# Mutations in a minibinder against a Parabacteroides RNase H domain

The surface covered by this 78-residue binder runs from a group of helices, across exposed β-strand, to a long helix near the target's C-terminus. The target is an RNase H type-1 domain-containing protein from Parabacteroides. Every structure and every effect on binding described here is a model's estimate, not an experimental measurement.

Target sequence: MNVTINTDASFNHHHKVGGYAFWITSELGRIRQSGTLKETSDAQDAELKALANAVYVLLNSEFNNGSIEHIYVNSDCKMMFPKISIKSTSVPGKYIAETLNDILRQNTDGCIYGRISFRHVKAHTNNLTKSRSWVNDWCDNEAKKAMRSAVEILKQEMSWKSSPN

Starting binder: MAKGFKGFLISAAEQRQLRAQARKALRAVSDPAVRKEARKLERKLDTATEIQRAAVVVLKSTKDRSIREKFFKIARAI

Predicted structure:
């Protein structure tokens, strides 16, 4: 069977916090999740960590049953794709590569390809004839909600710490 | 290697525990500024993002030191 992974991340440069979202689909169903990214260095690191979370969930899901033939990864962050390698200096990038090889039950020396397709999707498209833009919009909105909530919490905490009792 | 990446996700059991704490606190929210959102979140509190939003609502609704310290910890964990 084929698996499709859509991810997005949102990053706040001022507060150094992010939000992630992913949507995983196969013939067996769908798995979707969102949350906060902590200790994130930049927007590209946030995108890599969003995909790292997605492949971790896929690894531990019922979709990982030995029947996966191909994995499609959709993201608006094409700059992260070269960092997805078992030789990568990016911790999340190396993790993604190793984990996708494990899921596909393949042993590739420095290469994860042949059964994995990275597809660049353009951000903020309103093309209603493609179901992928609906999933991408959900991921974008959820990642932003998570990031904004994390920022609100940090502002509350800063105000709390600067107030006497 | 694949299991050493826990810094980005919490366990399902930990999430369930934080959700229960958040739902209990949301029931006590009476502040008109956030009461509508508190009731909406009380009814649908499934995702980590919703639990984090619940922490924001609780933090806006009270000055109680114990409750605020608890919910800063929940927000850092979720």
């Amino acid at each position: 069977m084929n698996v499709t992974i859509n991810t997005d991340a949102s990053f706040n440069h001022h507060h150094k916090v992010g939000g992630y979202a992913f949507w995983i689909t196969s013939e067996l169903g769908r798995i979707r999740q969102s949350g906060t990214l902590k200790e994130t260095s930049d927007a590209q690191d946030a995108e890599l960590k969003a995909l790292a979370n997605a492949v971790y969930v896929l690894l531990n899901s019922e979709f990982n049953n030995g029947s996966i033939e191909h994995i499609y990864v959709n993201s608006d962050c094409k700059m992260m794709f070269p960092k997805i390698s078992i030789k990568s200096t990016s911790v999340p990038g190396k993790y993604i590569a190793e984990t996708l090889n494990d899921i596909l039950r393949q042993n590739t020396d420095g290469c994860i390809y042949g059964r994995i397709s990275f597809r660049h999707v353009k951000a903020h498209t309103n093309n209603l004839t493609k179901s992928r833009s609906w999933v991408n919009d959900w991921c974008d909105n959820e990642a932003k909600k998570a990031m904004r909530s994390a920022v609100e919490i940090l502002k509350q905490e800063m105000s709390w710490k600067s107030s006497p009792n | 290697m694949a299991k050493g990446f826990k810094g980005f996700l919490i366990s399902a059991a930990e999430q369930r525990q934080l959700r229960a704490q958040a739902r209990k606190a949301l029931r006590a929210v009476s502040d008109p500024a956030v009461r509508k959102e508190a009731r909406k979140l009380e009814r649908k509190l499934d995702t980590a993002t919703e639990i984090q939003r619940a922490a924001v609502v609780v933090l806006k609704s009270t000055k109680d030191r114990s409750i605020r310290e608890k919910f800063f910890k929940i927000a850092r964990a979720i």

All mutations are in the binder. Each variant is built on and compared with the current lead, which is initially the starting binder.

(1) F8L+R76Q. F8, in the binder's N-terminal loop, rests against target K49 and N53. R76, in helix 4, forms a salt bridge with target E157 and a backbone hydrogen bond to target K38. Predicted binding is reduced. The model cannot place the variant reliably, so its contacts are unknown. Leucine offers less surface and glutamine has no charge, but neither change can be singled out.

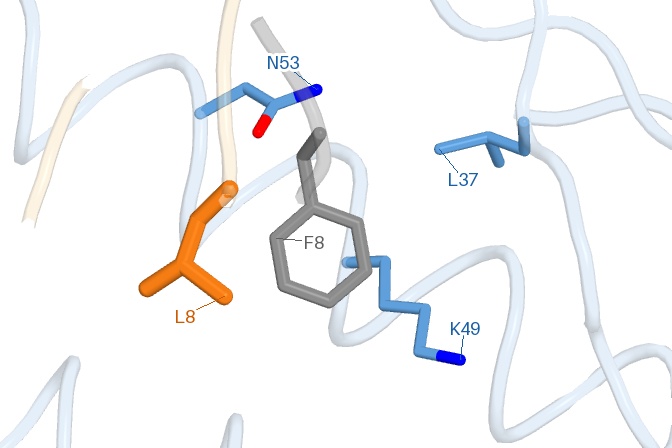
F8L near target L37, K49 and N53, with the variant overlaid on the earlier pose; the old side chain is gray, the new one orange and target residues blue. Each close-up shows one of several predicted models, with close polar atoms joined by dashes; the text goes by what most predictions agree on, which may be fewer bonds.

(2) A2E+Q52D+K60L. The backbone of A2 hydrogen-bonds to target Y95. In helix 3, Q52 hydrogen-bonds to target T36 and lies against S149, A150 and I153, while K60 grazes target E152 and Q156. The result is a large predicted loss, with no dependable pose. A short, charged aspartate may be costly beside the nonpolar A150 and I153, and all three mutations make the binder more negative, which may not suit the acidic end of the target's long helix.

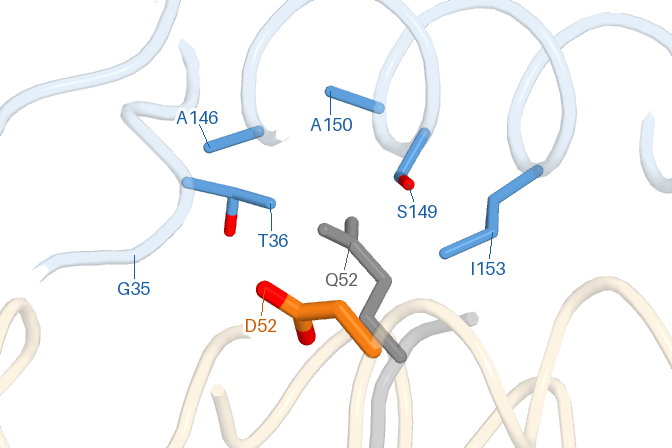
Q52D beside target T36, S149, A150 and I153.

(3) L9E. Loop residue L9 sits against target Y20, N53 and Y56. The mutation is predicted to impair binding, and the binder's position becomes uncertain. As the only change, it accounts for the loss. The tyrosine-lined patch probably favors a hydrophobic side chain over a carboxylate that would have to shed water.

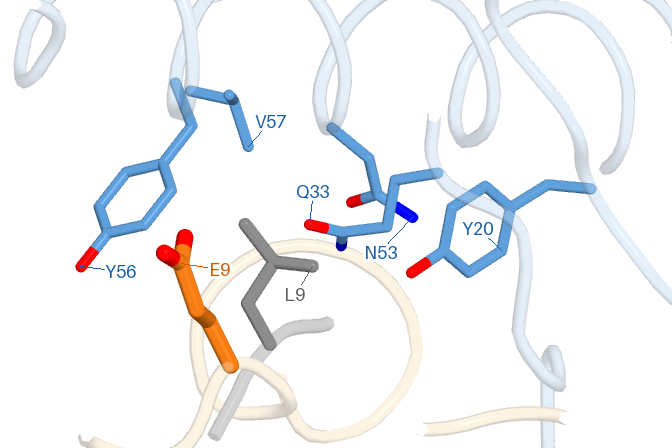
L9E among target Y20, Q33, N53, Y56 and V57.

(4) F5L+L9M+F72M. F5 contacts target V91 and Y95, L9 occupies the Y20/Y56 patch, and F72 in helix 4 lies along target Q156, E157 and W160. This variant is a poorer predicted binder, again without a trustworthy pose. All three replacements remain hydrophobic, which suggests that shape or aromatic surface matters at one or more of these sites.

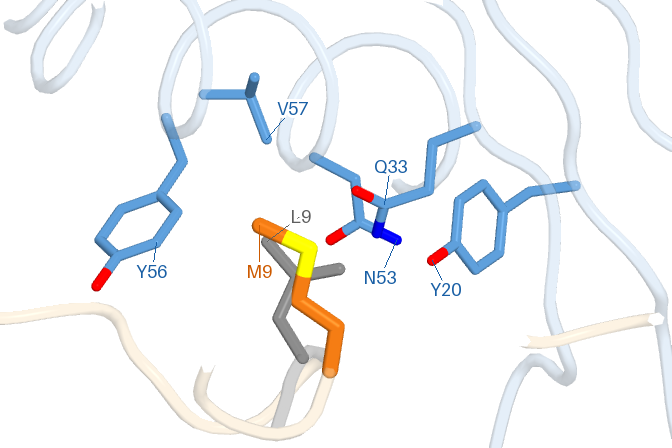
L9M with target Y20, N53, Y56 and V57.

(5) A48G. A48, at the start of helix 3, only brushes target strand residues S34 and G35. Predicted binding is greatly improved. G48 forms a backbone-to-backbone hydrogen bond with S34, and neighboring T47 gains hydrogen bonds to target S34 and E142. Removing the methyl group probably lets the binder's main chain settle closer to the strand. This evidently outweighs binder Q52 leaving target I153 and binder K44 approaching the like-charged target R32. The variant becomes the current lead.

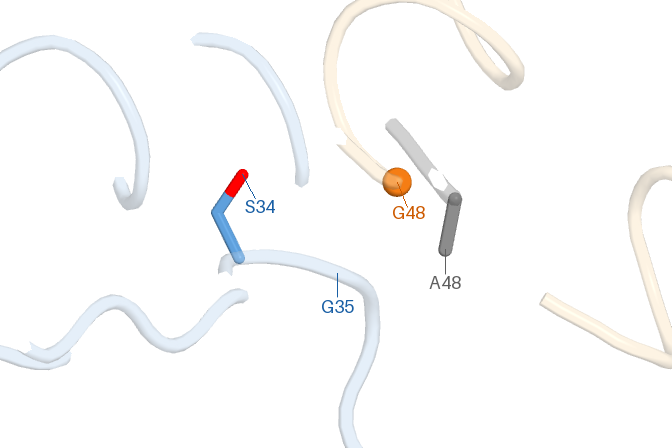
A48G next to target S34 and G35.

(6) K3R+Q52A+R53E. K3 makes marginal contact with target Y95 and E98, binder Q52 leans on target T36, and binder R53 forms a salt bridge with target E152. By the model, the variant is more likely to bind. The new side chains touch the target only lightly: R3 at Y56, A52 at T36, S149 and I153, and E53 at K145 and S149. Elsewhere, binder D46 pairs with target R32, the K44 repulsion disappears, and binder L59 meets target Q156. The benefit may come from a small resettling of the binder, though no single mutation can be credited. All three are carried forward.

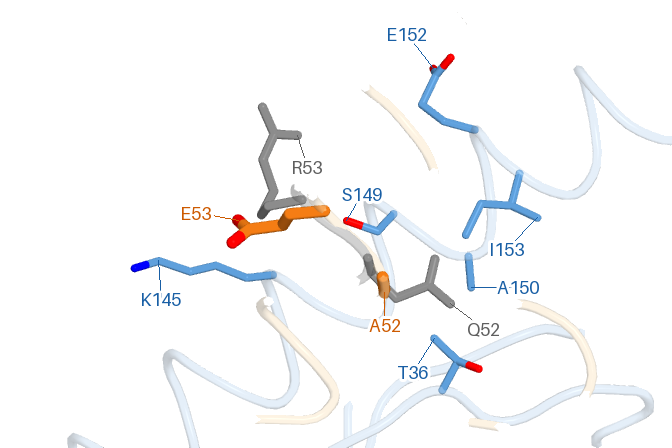
Q52A and R53E facing target T36, K145, S149, E152 and I153.

(7) A20K+D46E+G48A. A20 in helix 1 has no persistent target contact, loop residue D46 pairs with target R32, and G48 bonds to the backbone of target S34. Predicted binding is sharply reduced. Neither K20 nor E46 engages the target. A48 loses the backbone bond, binder T47 loses its bond to target E142, and the backbone of binder T49 lets go of S34. The restored methyl group is the likeliest cause, since it reverses the mutation isolated in variant 5.

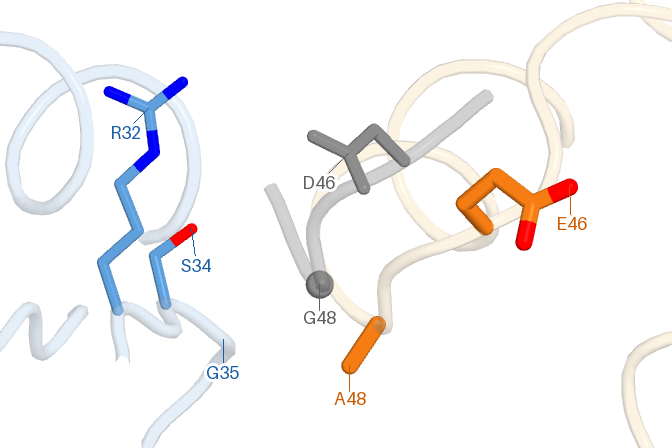
G48A and D46E near target R32, S34 and G35.

(8) F8R+I78Y. F8 lies against target K49, and the C-terminal I78 skims target Y20, G35, T36 and K38. The pair is predicted to impair binding severely. R8 finds no stable partner and Y78 remains peripheral, while the D46 salt bridge to target R32 and the R76 backbone bond to target K38 disappear. The bulkier tyrosine may displace the binder's C-terminus, but the contacts do not clearly explain so large a loss.

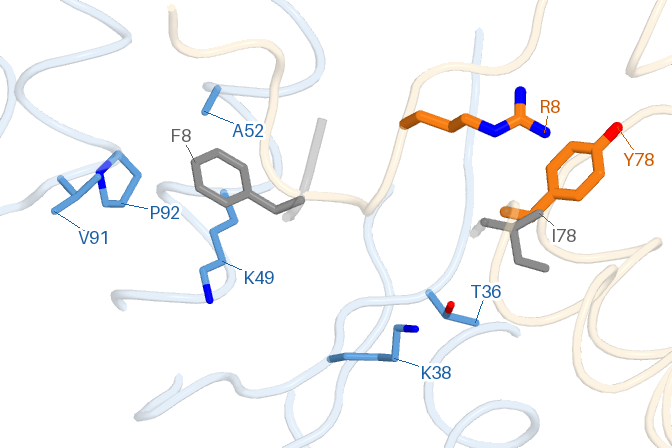
I78Y and F8R with target T36, K38, K49, V91 and P92.

(9) G48S+A52H+F72L. G48 holds the backbone of target S34, binder A52 is in light contact with target T36, S149 and I153, and F72 spans target Q156, E157 and W160. The outcome is a predicted loss. H52 fills more of its site and hydrogen-bonds to S149, but L72 retains only E157. S48 loses the backbone bond, and the adjacent T47–E142 and T49–S34 backbone links to the target also break. Better local packing at position 52 apparently cannot offset the other changes.

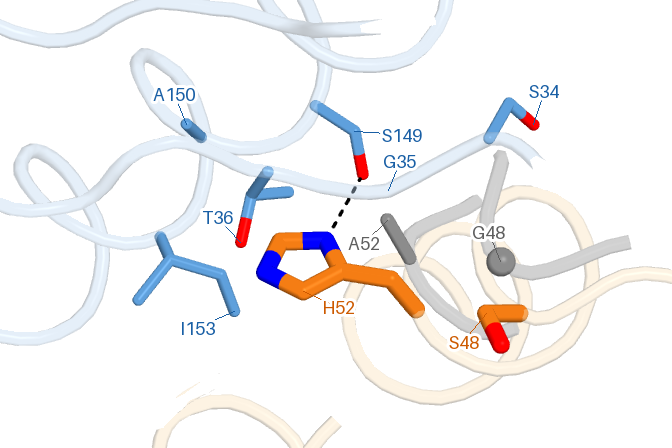
A52H and G48S beside target S34, G35, T36, S149 and I153.

(10) S11A+G48S+A55P. Loop residue S11 has no lasting target contact, G48 bonds to target S34, and A55 in helix 3 just reaches target I153. This is a much poorer predicted binder, for which the model finds no convincing placement. Proline lacks the amide hydrogen needed within a helix and may distort helix 3, adding to any crowding by serine at the target strand.

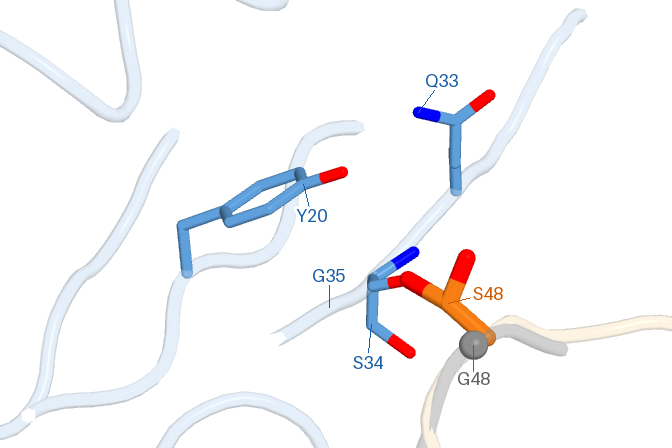
G48S against target Y20, Q33, S34 and G35.

(11) M1S+R76H. M1 is free of the target in the current lead, while R76 pairs with target E157 and bonds through its backbone to target K38. Predicted binding is essentially unchanged. S1 is also free. H76 keeps the backbone bond, rests against K38 and hydrogen-bonds to E157, so a polar contact seems able to stand in for the salt bridge. Neither mutation is kept.

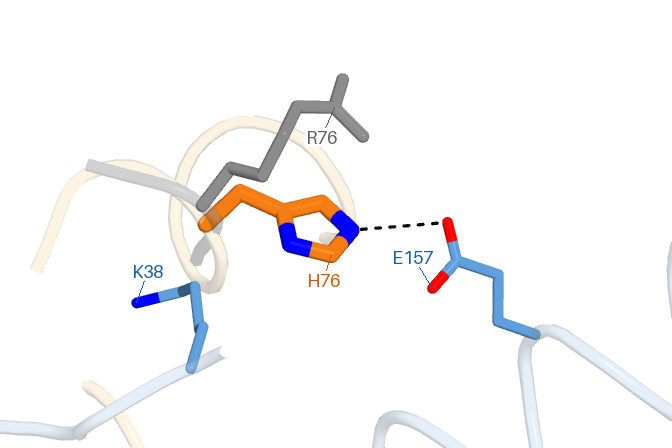
R76H with target K38 and E157.

(12) E53Q. Binder E53 lies at the edge of the interface, in slight contact with target K145 and S149. The model predicts about the same binding. Q53 makes the same light contacts, suggesting that the negative charge contributes little despite the nearby lysine. The current lead retains E53.

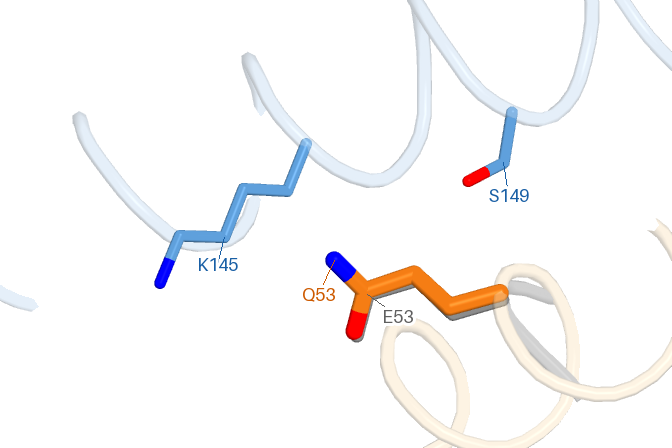
E53Q near target K145 and S149.

(13) Q15I+G48S. Q15 in helix 1 grazes target Q33, and G48 bonds to the backbone of target S34. The variant is far less likely to bind, by the model. I15 makes fuller contact with Q33, but S48 again lacks the backbone bond. Binder T47 loses target E142, and binder D46 loses target R32. Binder T49 gives up its backbone bond to S34 and bonds to target G35, as in the starting design, consistent with serine pushing helix 3 back toward its original position.

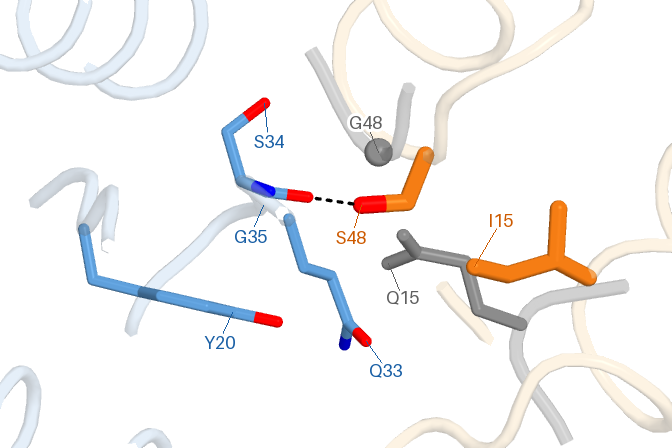
G48S and Q15I along target Y20, Q33, S34 and G35.

(14) R3K+S11G+G48A. R3 brushes target Y56, S11 has no regular partner, and G48 is bonded to target S34. Predicted binding is reduced. K3 and G11 make no sustained contact, although binder K6 now reaches Y56. A48 brings the same losses at target S34 and E142 seen in variant 7. The recurrence among different accompanying mutations suggests that even a methyl group is too large here.

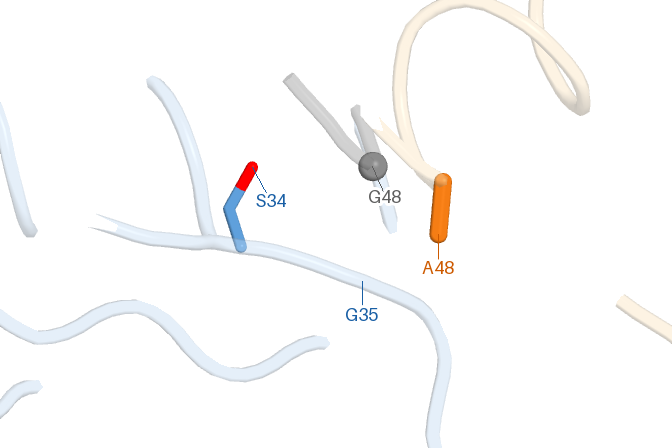
G48A facing target S34 and G35.

(15) F8R+D46E. F8 rests on target K49, and D46 forms the salt bridge with target R32. Together the mutations give a predicted gain. R8 lightly touches target E39 and N53, E46 has no steady partner, and the backbone of binder I10 gains a hydrogen bond to N53. Binder L59, R68 and R76 lose contacts with target I153, Q156 and K38, respectively. The N-terminal loop may seat better, but the contacts explain the gain only in part. Each mutation appeared in a disfavored variant (7 or 8), so those losses probably reflect the accompanying mutations or the particular combination. This variant becomes the current lead.

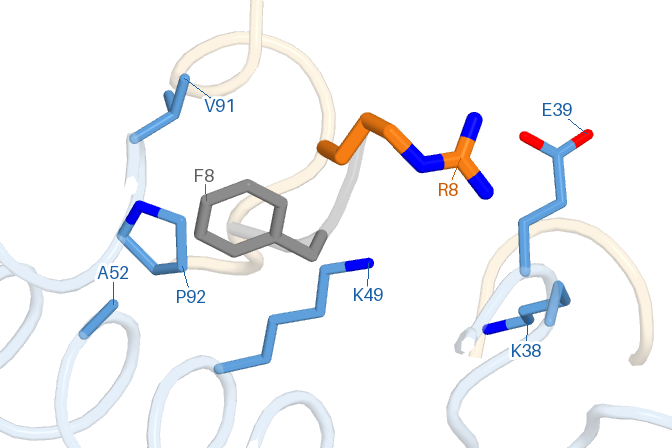
F8R near target K38, E39, K49, V91 and P92.

(16) I10L+R68E+E69L. The backbone of I10 hydrogen-bonds to target Q33 and N53. In helix 4, R68 lies against target W160 and E69 just reaches it. Predicted binding is strongly reduced. E68 and L69 both contact W160, but L10 loses its hold on the target. Binder L9 slips from target A52 and Y95, and binder S11 from target Y56. The β-branched isoleucine may help shape this loop. Glutamate is also a less natural partner than arginine for a tryptophan ring, so the cause remains open.

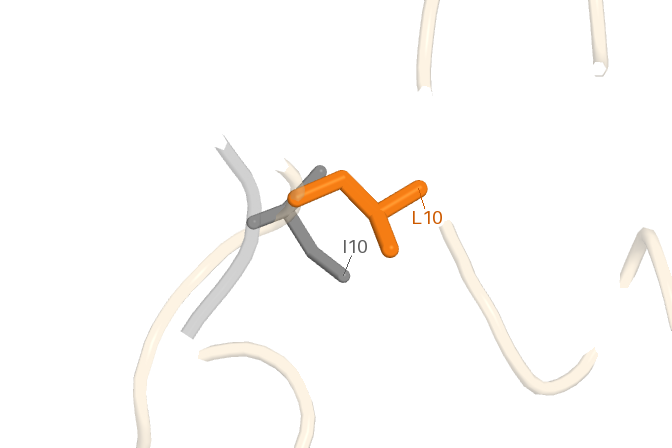
I10L, with the old binder overlaid on the new pose and no target residue close enough to be drawn.

(17) L9I+A75R. L9 contacts target A52, N53, Y56 and Y95, and A75 in helix 4 sits against target I153. The combination is predicted to impair binding. R75 adds contact with target A150 and L154 and a salt bridge to target E157. However, I9 trades A52 and Y95 for target Y20, and binder I10 loses its backbone bonds to target Q33 and N53. A shift of the loop, plausibly caused by the different branching at position 9, seems to cost more than helix 4 gains.

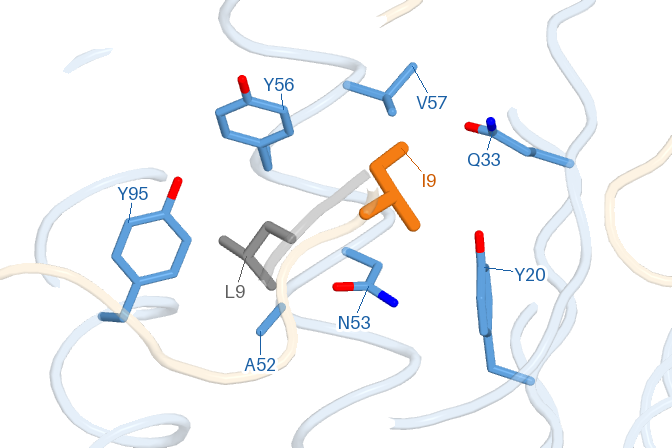
L9I among target Y20, A52, N53, Y56 and Y95.

(18) K6R. Loop residue K6 lies against target Y95. Predicted binding shows no appreciable change. R6 touches the tyrosine more lightly, suggesting that the details of this contact matter little. The mutation is not kept.

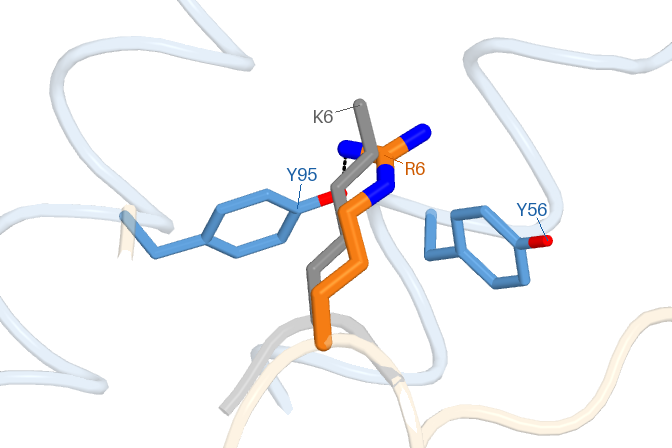
K6R beside target Y56 and Y95.

The best design overall is variant 15, which carries K3R+F8R+D46E+A48G+Q52A+R53E. It is a far better predicted binder than the starting design, and its interface is modelled with confidence.

Final binder: MARGFKGRLISAAEQRQLRAQARKALRAVSDPAVRKEARKLERKLETGTEIAEAAVVVLKSTKDRSIREKFFKIARAI

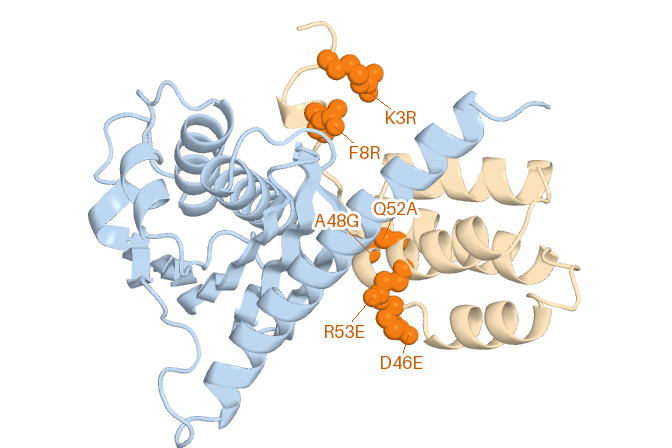
The final complex, with the target in pale blue, the binder in pale orange and side chains that differ from the start as orange spheres.

Above all, the predictions favor a close backbone approach to target S34. This calls for glycine at binder position 48, flanked by T47 and T49, whose hydrogen bonds tie the binder to target S34 and E142. Every variant that replaces this glycine with alanine or serine has reduced predicted binding, although each also carries other mutations.

On one side of this anchor, the target patch around A52, N53, Y56, V91 and Y95 favors hydrophobic binder residues, namely F5 and L9, with the I10 backbone placed to bond to target Q33 and N53. On the other side, the target's long helix takes nonpolar contacts from binder V56, L59 and A75, an aromatic F72 and the long R68 side chain at target W160, and salt bridges from binder K60 and R76 to target E152 and E157. Binder positions 1, 6, 53 and 76 tolerate the polar replacements tried.

The predictions argue against any side chain at binder position 48 and against an acidic residue at position 9. With less certainty, they disfavor aspartate at 52, proline within helix 3, tyrosine at 78, and reshaping F5, L9, I10 or F72. Extra side-chain contacts do not appear to repay the loss of backbone hydrogen bonds to this target.